The target was a tail protein from an unclassified member of the Caudoviricetes, the tailed bacteriophages, and the sequence used may be just one domain of it. The site lay mostly across a face of β-strands that mixed charged, polar and hydrophobic side chains, with a few loop residues at its margins.

Target sequence: MMRGALKTALWPLQQAIYQRLANDPVINQMVTGVYDEVEESAKLPYIQIGDDTVNPYDTKTNYGEQITVTLHAWSEGPGKTEIKRIMDAILQALTAAPLTIPGFTVEGIEREFLETLNEGRAYHGICRFRVYIKQ

The starting design was a helical minibinder of 72 residues: RTMLEYLEEAARDMRRAVRERDGEARNELEYVYSDSRFYLRHSRRLSPERRERVRRYVEEFRRLKEEYERLR

Here is the predicted structure of the unmutated complex.
Amino acid sequence: MMRGALKTALWPLQQAIYQRLANDPVINQMVTGVYDEVEESAKLPYIQIGDDTVNPYDTKTNYGEQITVTLHAWSEGPGKTEIKRIMDAILQALTAAPLTIPGFTVEGIEREFLETLNEGRAYHGICRFRVYIKQ
Amino acid sequence: RTMLEYLEEAARDMRRAVRERDGEARNELEYVYSDSRFYLRHSRRLSPERRERVRRYVEEFRRLKEEYERLR
Repeated sequence: MMRGALKTALWPLQQAIYQRLANDPVINQMVTGVYDEVEESAKLPYIQIGDDTVNPYDTKTNYGEQITVTLHAWSEGPGKTEIKRIMDAILQALTAAPLTIPGFTVEGIEREFLETLNEGRAYHGICRFRVYIKQ
Repeated sequence: RTMLEYLEEAARDMRRAVRERDGEARNELEYVYSDSRFYLRHSRRLSPERRERVRRYVEEFRRLKEEYERLR
């Protein structure tokens, strides 16, 4: 193990998640875009990358992180079919193959929380994942 | 349910957890605080009345987080 300063996977994990979602052909057919910041003119449905949190995930030999990432889907409907299909596509895109992040080892990804909320003029899907990463 | 109903139910749960010093509530309090802040930042789809209610939940969760950490 090389002695030195700790680093975090927050940015490269966000990049990896973005690329996996934005390049997924099923998602591309369902949504207008995958966004970090959503412009007022963005058309539904879309996926927005939300906030993350980090907790330590150290072992005897490695420094690591548990990163919780929240993704938000938005749909006009009708009904909940579209939002649920988008949420399932997110789950499949993120779990179909291991994420690869240079300089880190991604040990796993777990779904943590999925919920569909009815906001009147739109449906909102919360998709939260926990990613285990060693450096 | 709506995001506001989610936040209201979460607030009730977190008030109780802090009052009772529930040691297992830390992650959930972090999540609901983060969710409320996200909703406030991206609430262009909310009425002004609903936006103000979300702002109040953001502030309440912040205070609860601070109180929870003092009690631990």

None of these binders was made or assayed, so every structure and every effect on binding is a computed prediction.

In the starting model, the binder's second helix supplied most of the contacts. Its Tyr31 lay against the target's Thr68, Glu112 and Arg128, its Asp35 formed a salt bridge with Arg128, and its Phe38 and Tyr39 rested near the target's His72 and Trp74, respectively. At the binder's N-terminus, Arg1 paired with the target's Glu115 and made a backbone hydrogen bond with Asn118. Each variant was built on the best design so far, which I call the baseline, and compared with it. All replacements are in the binder.

T2N/M3H was predicted to bind worse than the starting design. Thr2, in the N-terminal loop, had only grazed the target's Leu117, Asn118 and Glu119, while Met3, at the start of the first helix, had a backbone hydrogen bond to Glu119. The variant could not be placed on the target with confidence, so there were no new contacts to compare. More polar side chains may have disturbed how this end of the binder settled, but neither replacement could be singled out. The baseline stayed as it was.

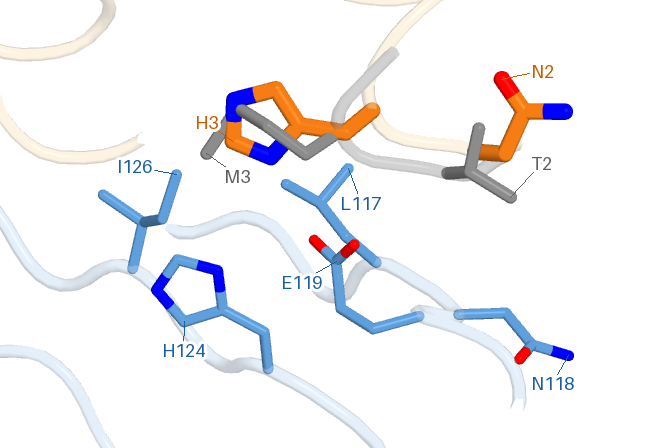
T2N and M3H near the target's Leu117, Asn118 and Glu119, with old side chains in gray, new ones in orange and target residues in blue. The close-ups each come from a single predicted structure, whose polar contacts are dashed; the description keeps to bonds found in a majority of the models.

With Y31W/F38H, both in the second helix, predicted affinity was much higher. Trp31 kept the tyrosine's packing against the target's Thr68, Glu112 and Arg128. It gave up hydrogen bonds to Glu112 and Arg130, but reached Thr53, which it both touched and hydrogen-bonded. His38 stayed against the target's His72, lost the phenylalanine's contact with Gln48 and added a hydrogen bond to Trp74.

The larger indole plausibly covered more of the threonines and the long charged side chains, while histidine offered a flat ring with polar atoms. How the gain divided between them was unknown. This pair became the baseline.

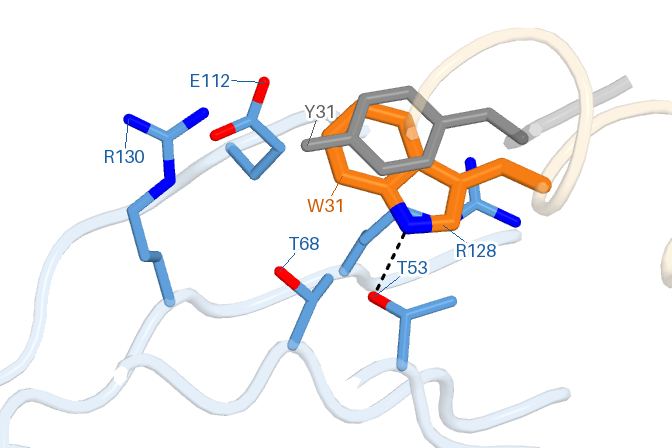
Y31W among the target's Thr53, Thr68, Glu112, Arg128 and Arg130.

W31R was predicted to bind far worse. It removed the ring that had lain across the target's Thr53, Thr68, Glu112 and Arg128, and no reliable binding pose emerged. Arginine could in principle pair with Glu112, but it would also bring positive charge close to the target's Arg128 and Arg130. Repulsion and the loss of a broad, rigid packing surface were both likely contributors. Trp31 was retained.

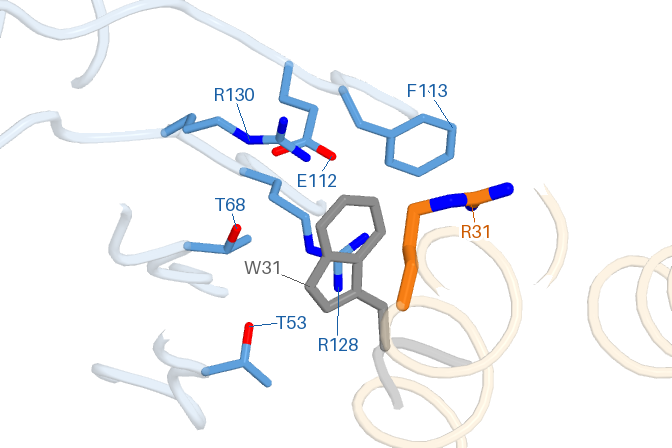
W31R with the target's Thr53, Thr68, Glu112, Phe113, Arg128 and Arg130.

D35W, one helical turn along, also had a much lower predicted affinity. The binder's Asp35 had formed a salt bridge with the target's Arg128, and with tryptophan there the position of the binder became uncertain. The replacement removed a complementary charge and added considerable bulk, either of which could have upset the fit. Asp35 stayed.

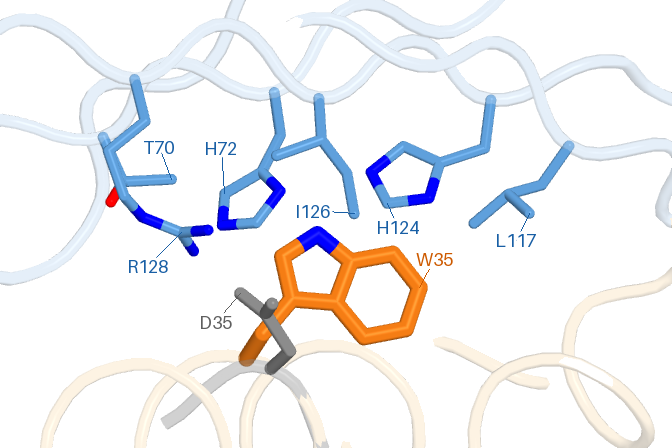
D35W, laid onto the earlier design's pose, near the target's Thr70, His72, Ile126 and Arg128.

N27D was predicted to bind better. Asn27, in the second helix, had hydrogen-bonded to the target's Asn55. Aspartate kept that bond, added one to Thr53 and formed a salt bridge with Arg130. Nearby, the binder's Trp31 switched its hydrogen bond from Thr53 to Thr68. Since asparagine and aspartate are almost the same size, the gain most likely came from placing negative charge beside the target's arginine. Asp27 was carried into the baseline.

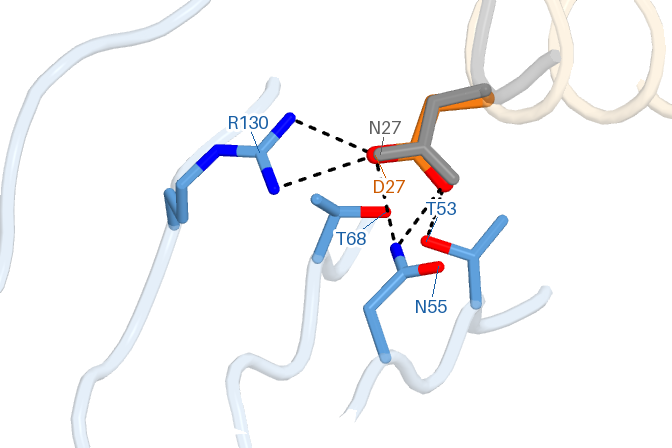
N27D beside the target's Thr53, Asn55, Thr68 and Arg130.

E30M left predicted affinity essentially unchanged. Glu30, also in the second helix, had rested against the target's Thr53, and methionine did the same. Further along, the binder's His38 picked up packing against Trp74, with no evident net benefit. This suggested that the charge at position 30 mattered little and that another long, flexible side chain could fill the role. The baseline kept Glu30.

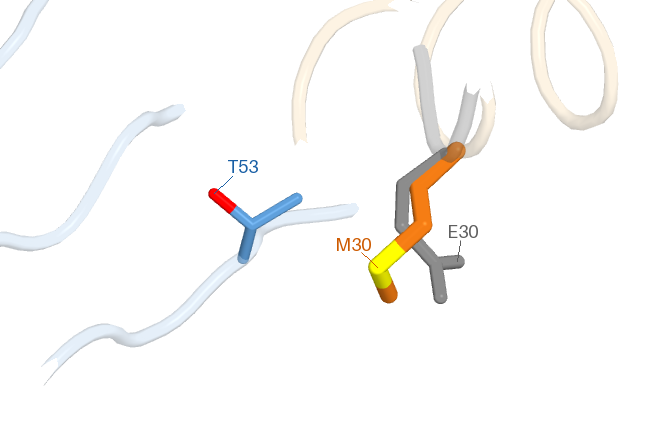
E30M next to the target's Thr53.

H38E lowered predicted affinity. Histidine had lain against the target's His72 and hydrogen-bonded to Trp74. Glutamate preserved both interactions, and added a hydrogen bond to Gln48 and packing against Trp74, so the contacts alone did not explain the result. One possibility was the cost of stripping water from a carboxylate that found no salt-bridge partner, in a spot better suited to a ring. His38 remained.

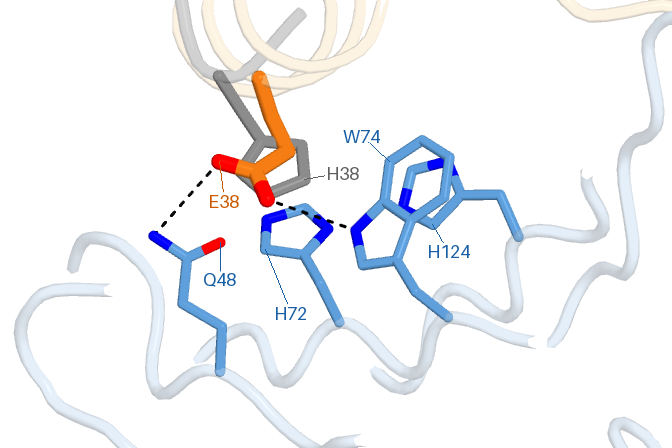
H38E among the target's Gln48, His72, Trp74 and His124.

R26H/E30G was predicted to bind worse. Arg26, in the second helix, had hydrogen-bonded to the backbone of the target's Val54 and to Asn55, whereas the shorter histidine only brushed Asn55. Gly30 lost the contact with Thr53, and the binder's Trp31 lost its hydrogen bond to Thr68. Glycine also tends to destabilize helices. Either replacement could have been responsible, and neither was kept.

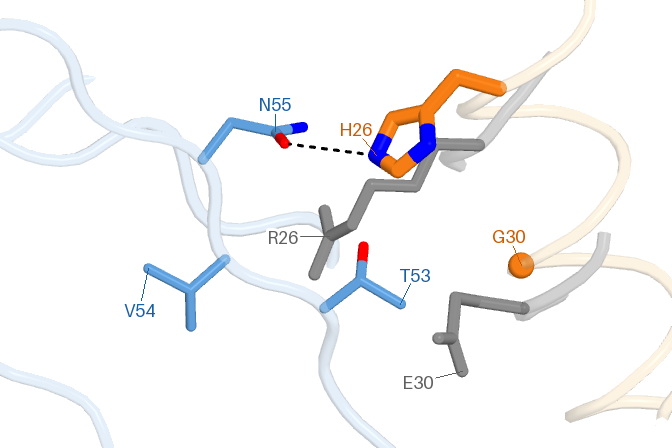
R26H and E30G opposite the target's Thr53, Val54 and Asn55.

For R1I/R26F, predicted affinity was far lower. The binder's Arg1 had paired with the target's Glu115, leaned on Leu117 and made a backbone hydrogen bond with Asn118, while Arg26 had bonded to Val54 and Asn55. The variant gave no trustworthy pose. Neither hydrophobic side chain could supply a salt bridge or a hydrogen bond, so the binder may have lost its hold in separate places at once. Both arginines stayed.

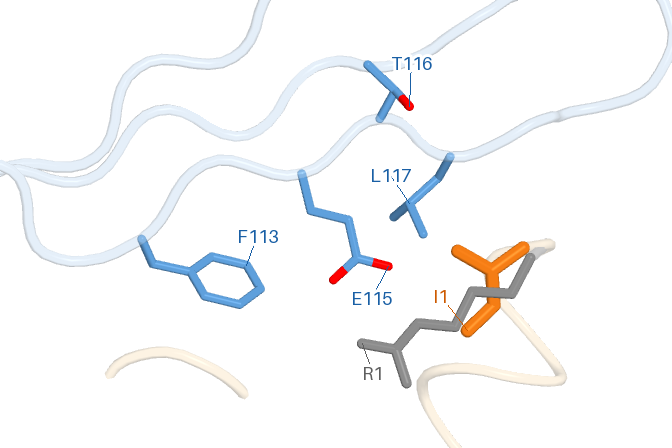
R1I, laid onto the earlier design's pose, with the target's Phe113, Glu115, Thr116 and Leu117.

R26S/R41N was likewise predicted to bind much worse. Ser26 made no lasting contact where arginine had reached the target's Val54 and Asn55. Arg41, toward the far end of the second helix, formed a salt bridge with the target's Glu37 in this baseline, and asparagine found no steady partner. Both new side chains were probably too short to span the gap. Arg26 had now been replaced in several weaker variants, but always alongside another residue, so its own contribution remained an inference. The baseline was unchanged.

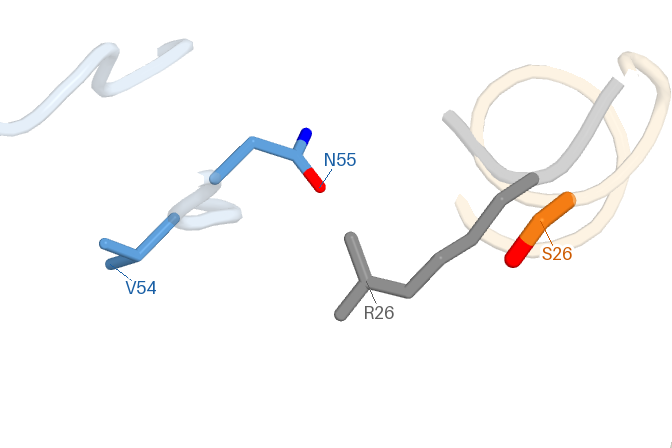
R26S across from the target's Val54 and Asn55.

E30I/R37H had a lower predicted affinity. Isoleucine still touched the target's Thr53, as glutamate and methionine had. His37, in the second helix, lost the salt bridge that arginine had made with the target's Asp51 and formed nothing stable in its place. That loss was the more obvious explanation, although β-branched isoleucine may also have suited the helix less well. Neither replacement was adopted.

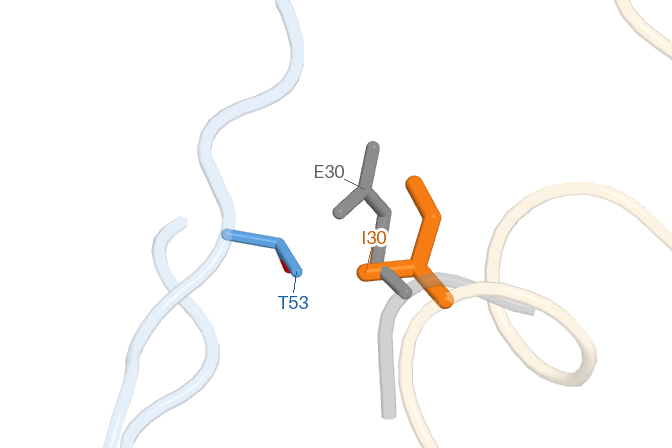
E30I beside the target's Thr53.

W31R/R41K was predicted to bind far worse. The baseline's Trp31 had covered the target's Thr68, Glu112 and Arg128, and its Arg41 had paired with Glu37, but the variant had no dependable pose. W31R alone had produced a similar result on an earlier baseline, so it was probably sufficient here. Little could be learned about lysine at position 41, and the baseline stood.

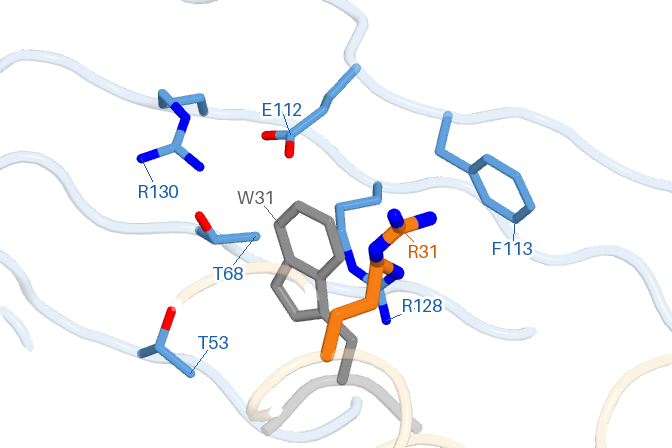
W31R near the target's Thr53, Thr68, Glu112, Arg128 and Arg130.

V32G/L46Y/R50K was predicted to bind better. None of the original residues had been in steady contact with the target, and Gly32, in the second helix, remained out of contact. Tyr46, in the binder's loop after that helix, both packed against the target's Glu119 and hydrogen-bonded to it. Lys50, in the third helix, bonded to the backbone of the same glutamate.

Elsewhere, the binder's Met3 traded its backbone bond to Glu119 for one with the backbone of Asn118, and His38 gained packing against Trp74. The binder's Arg45 also came close to the target's Arg121, a potentially repulsive pairing. The new hold on the Glu119 loop was the likeliest source of the gain, though no replacement was tried alone. All three entered the baseline.

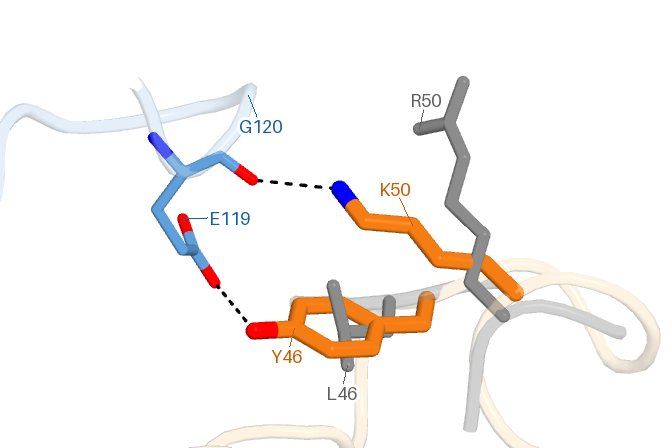
L46Y and R50K by the target's Glu119 and Gly120.

L29F/V54L lowered predicted affinity. These positions, in the binder's second and third helices, made no steady target contact before or after. Other contacts shifted: Lys50 gained a salt bridge with the target's Glu119 and His42 a hydrogen bond to Gln48, while His38 lost its packing on Trp74. Met3 lost its packing on Glu119 and moved its backbone bond from Asn118 back to Glu119. These mixed changes gave no clear explanation, but the larger side chains may have altered how the binder's helices fitted together. The pair was dropped.

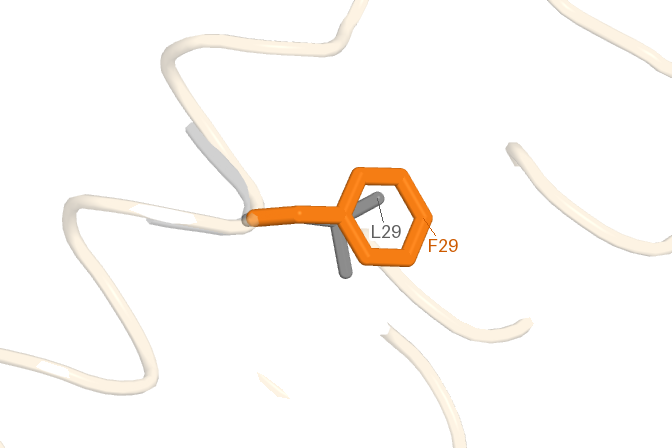
L29F in the binder, with no target residue close enough to be drawn.

D27N/W31Y/S34G was predicted to bind worse. Asn27 kept the hydrogen bonds to the target's Thr53 and Asn55 but lost the salt bridge with Arg130. Tyr31 still lay against Thr68 and Arg128, but it no longer packed on Glu112, and its hydrogen bond went to Glu112 instead of Thr68. Gly34 scarcely reached the target's Asp51, which serine had touched and hydrogen-bonded.

Farther away, the binder's Tyr46 lost its packing on Glu119, while Lys50 gained a salt bridge there. The result agreed with the earlier gain from N27D, although the loss could not be assigned to one replacement. The baseline was retained.

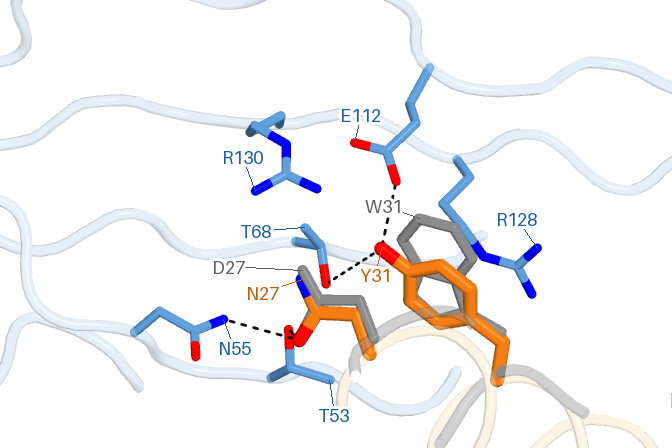
D27N and W31Y with the target's Thr53, Asn55, Thr68, Glu112, Arg128 and Arg130.

With M3L/Y6K/H42R, predicted affinity was much lower. Leu3 still touched the target's Glu119 but lacked the backbone bond with Asn118. Tyr6, in the first helix, had covered the target's Phe113, Leu117 and Ile126, and lysine lost Phe113 while gaining a salt bridge with Glu115. Arg42, in the second helix, reproduced histidine's hydrogen bond to the target's own Tyr46 and its packing on Trp74. The binder's Arg26 also lost its bond to the backbone of Val54, and Arg45 moved away from Arg121.

Swapping an aromatic ring for a charge over a hydrophobic patch was a plausible cause, but the other replacements could have contributed. None was kept.

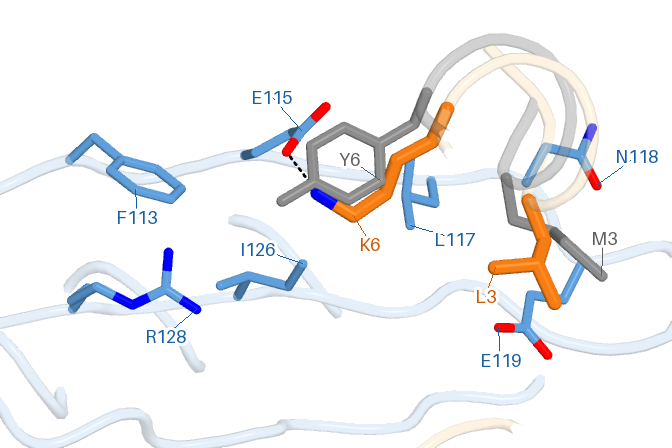
M3L and Y6K near the target's Phe113, Glu115, Leu117, Asn118, Glu119 and Ile126.

The best design overall combined N27D/Y31W/V32G/F38H/L46Y/R50K. It had a confidently modelled interface and was predicted to bind far better than the starting design.

Final sequence: RTMLEYLEEAARDMRRAVRERDGEARDELEWGYSDSRHYLRHSRRYSPEKRERVRRYVEEFRRLKEEYERLR

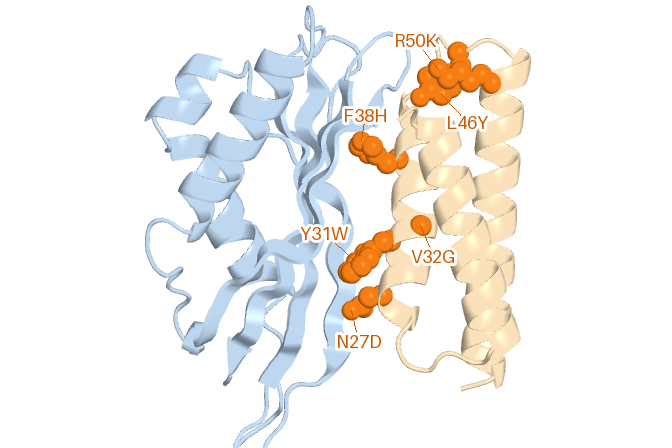
The whole final complex, with the target in pale blue, the binder in pale orange and the side chains that differ from the start as orange spheres.

Taken together, the predictions favored a binder whose second helix presented a large aromatic at position 31, flanked by small acidic residues. Trp31 covered the target's Thr68, Glu112 and Arg128, while Asp27 and Asp35 paired with Arg130 and Arg128. Position 38 preferred histidine to glutamate against the target's His72 and Trp74, and position 30 accepted glutamate or methionine.

With less certainty, because they were changed only in combinations, the predictions favored long basic side chains at binder positions 1, 26, 37 and 41, a small hydrogen-bonding residue at 34 facing the target's Asp51, and an aromatic at 6 over the hydrophobic patch. The same caution applied to the binder's Tyr46 and Lys50 as partners for the target's Glu119. The clearest things to avoid were arginine at 31, tryptophan in place of the acid at 35, and glutamate at 38. Variants that shortened the contacting arginines or enlarged the residues at 29 and 54 were also predicted to bind worse.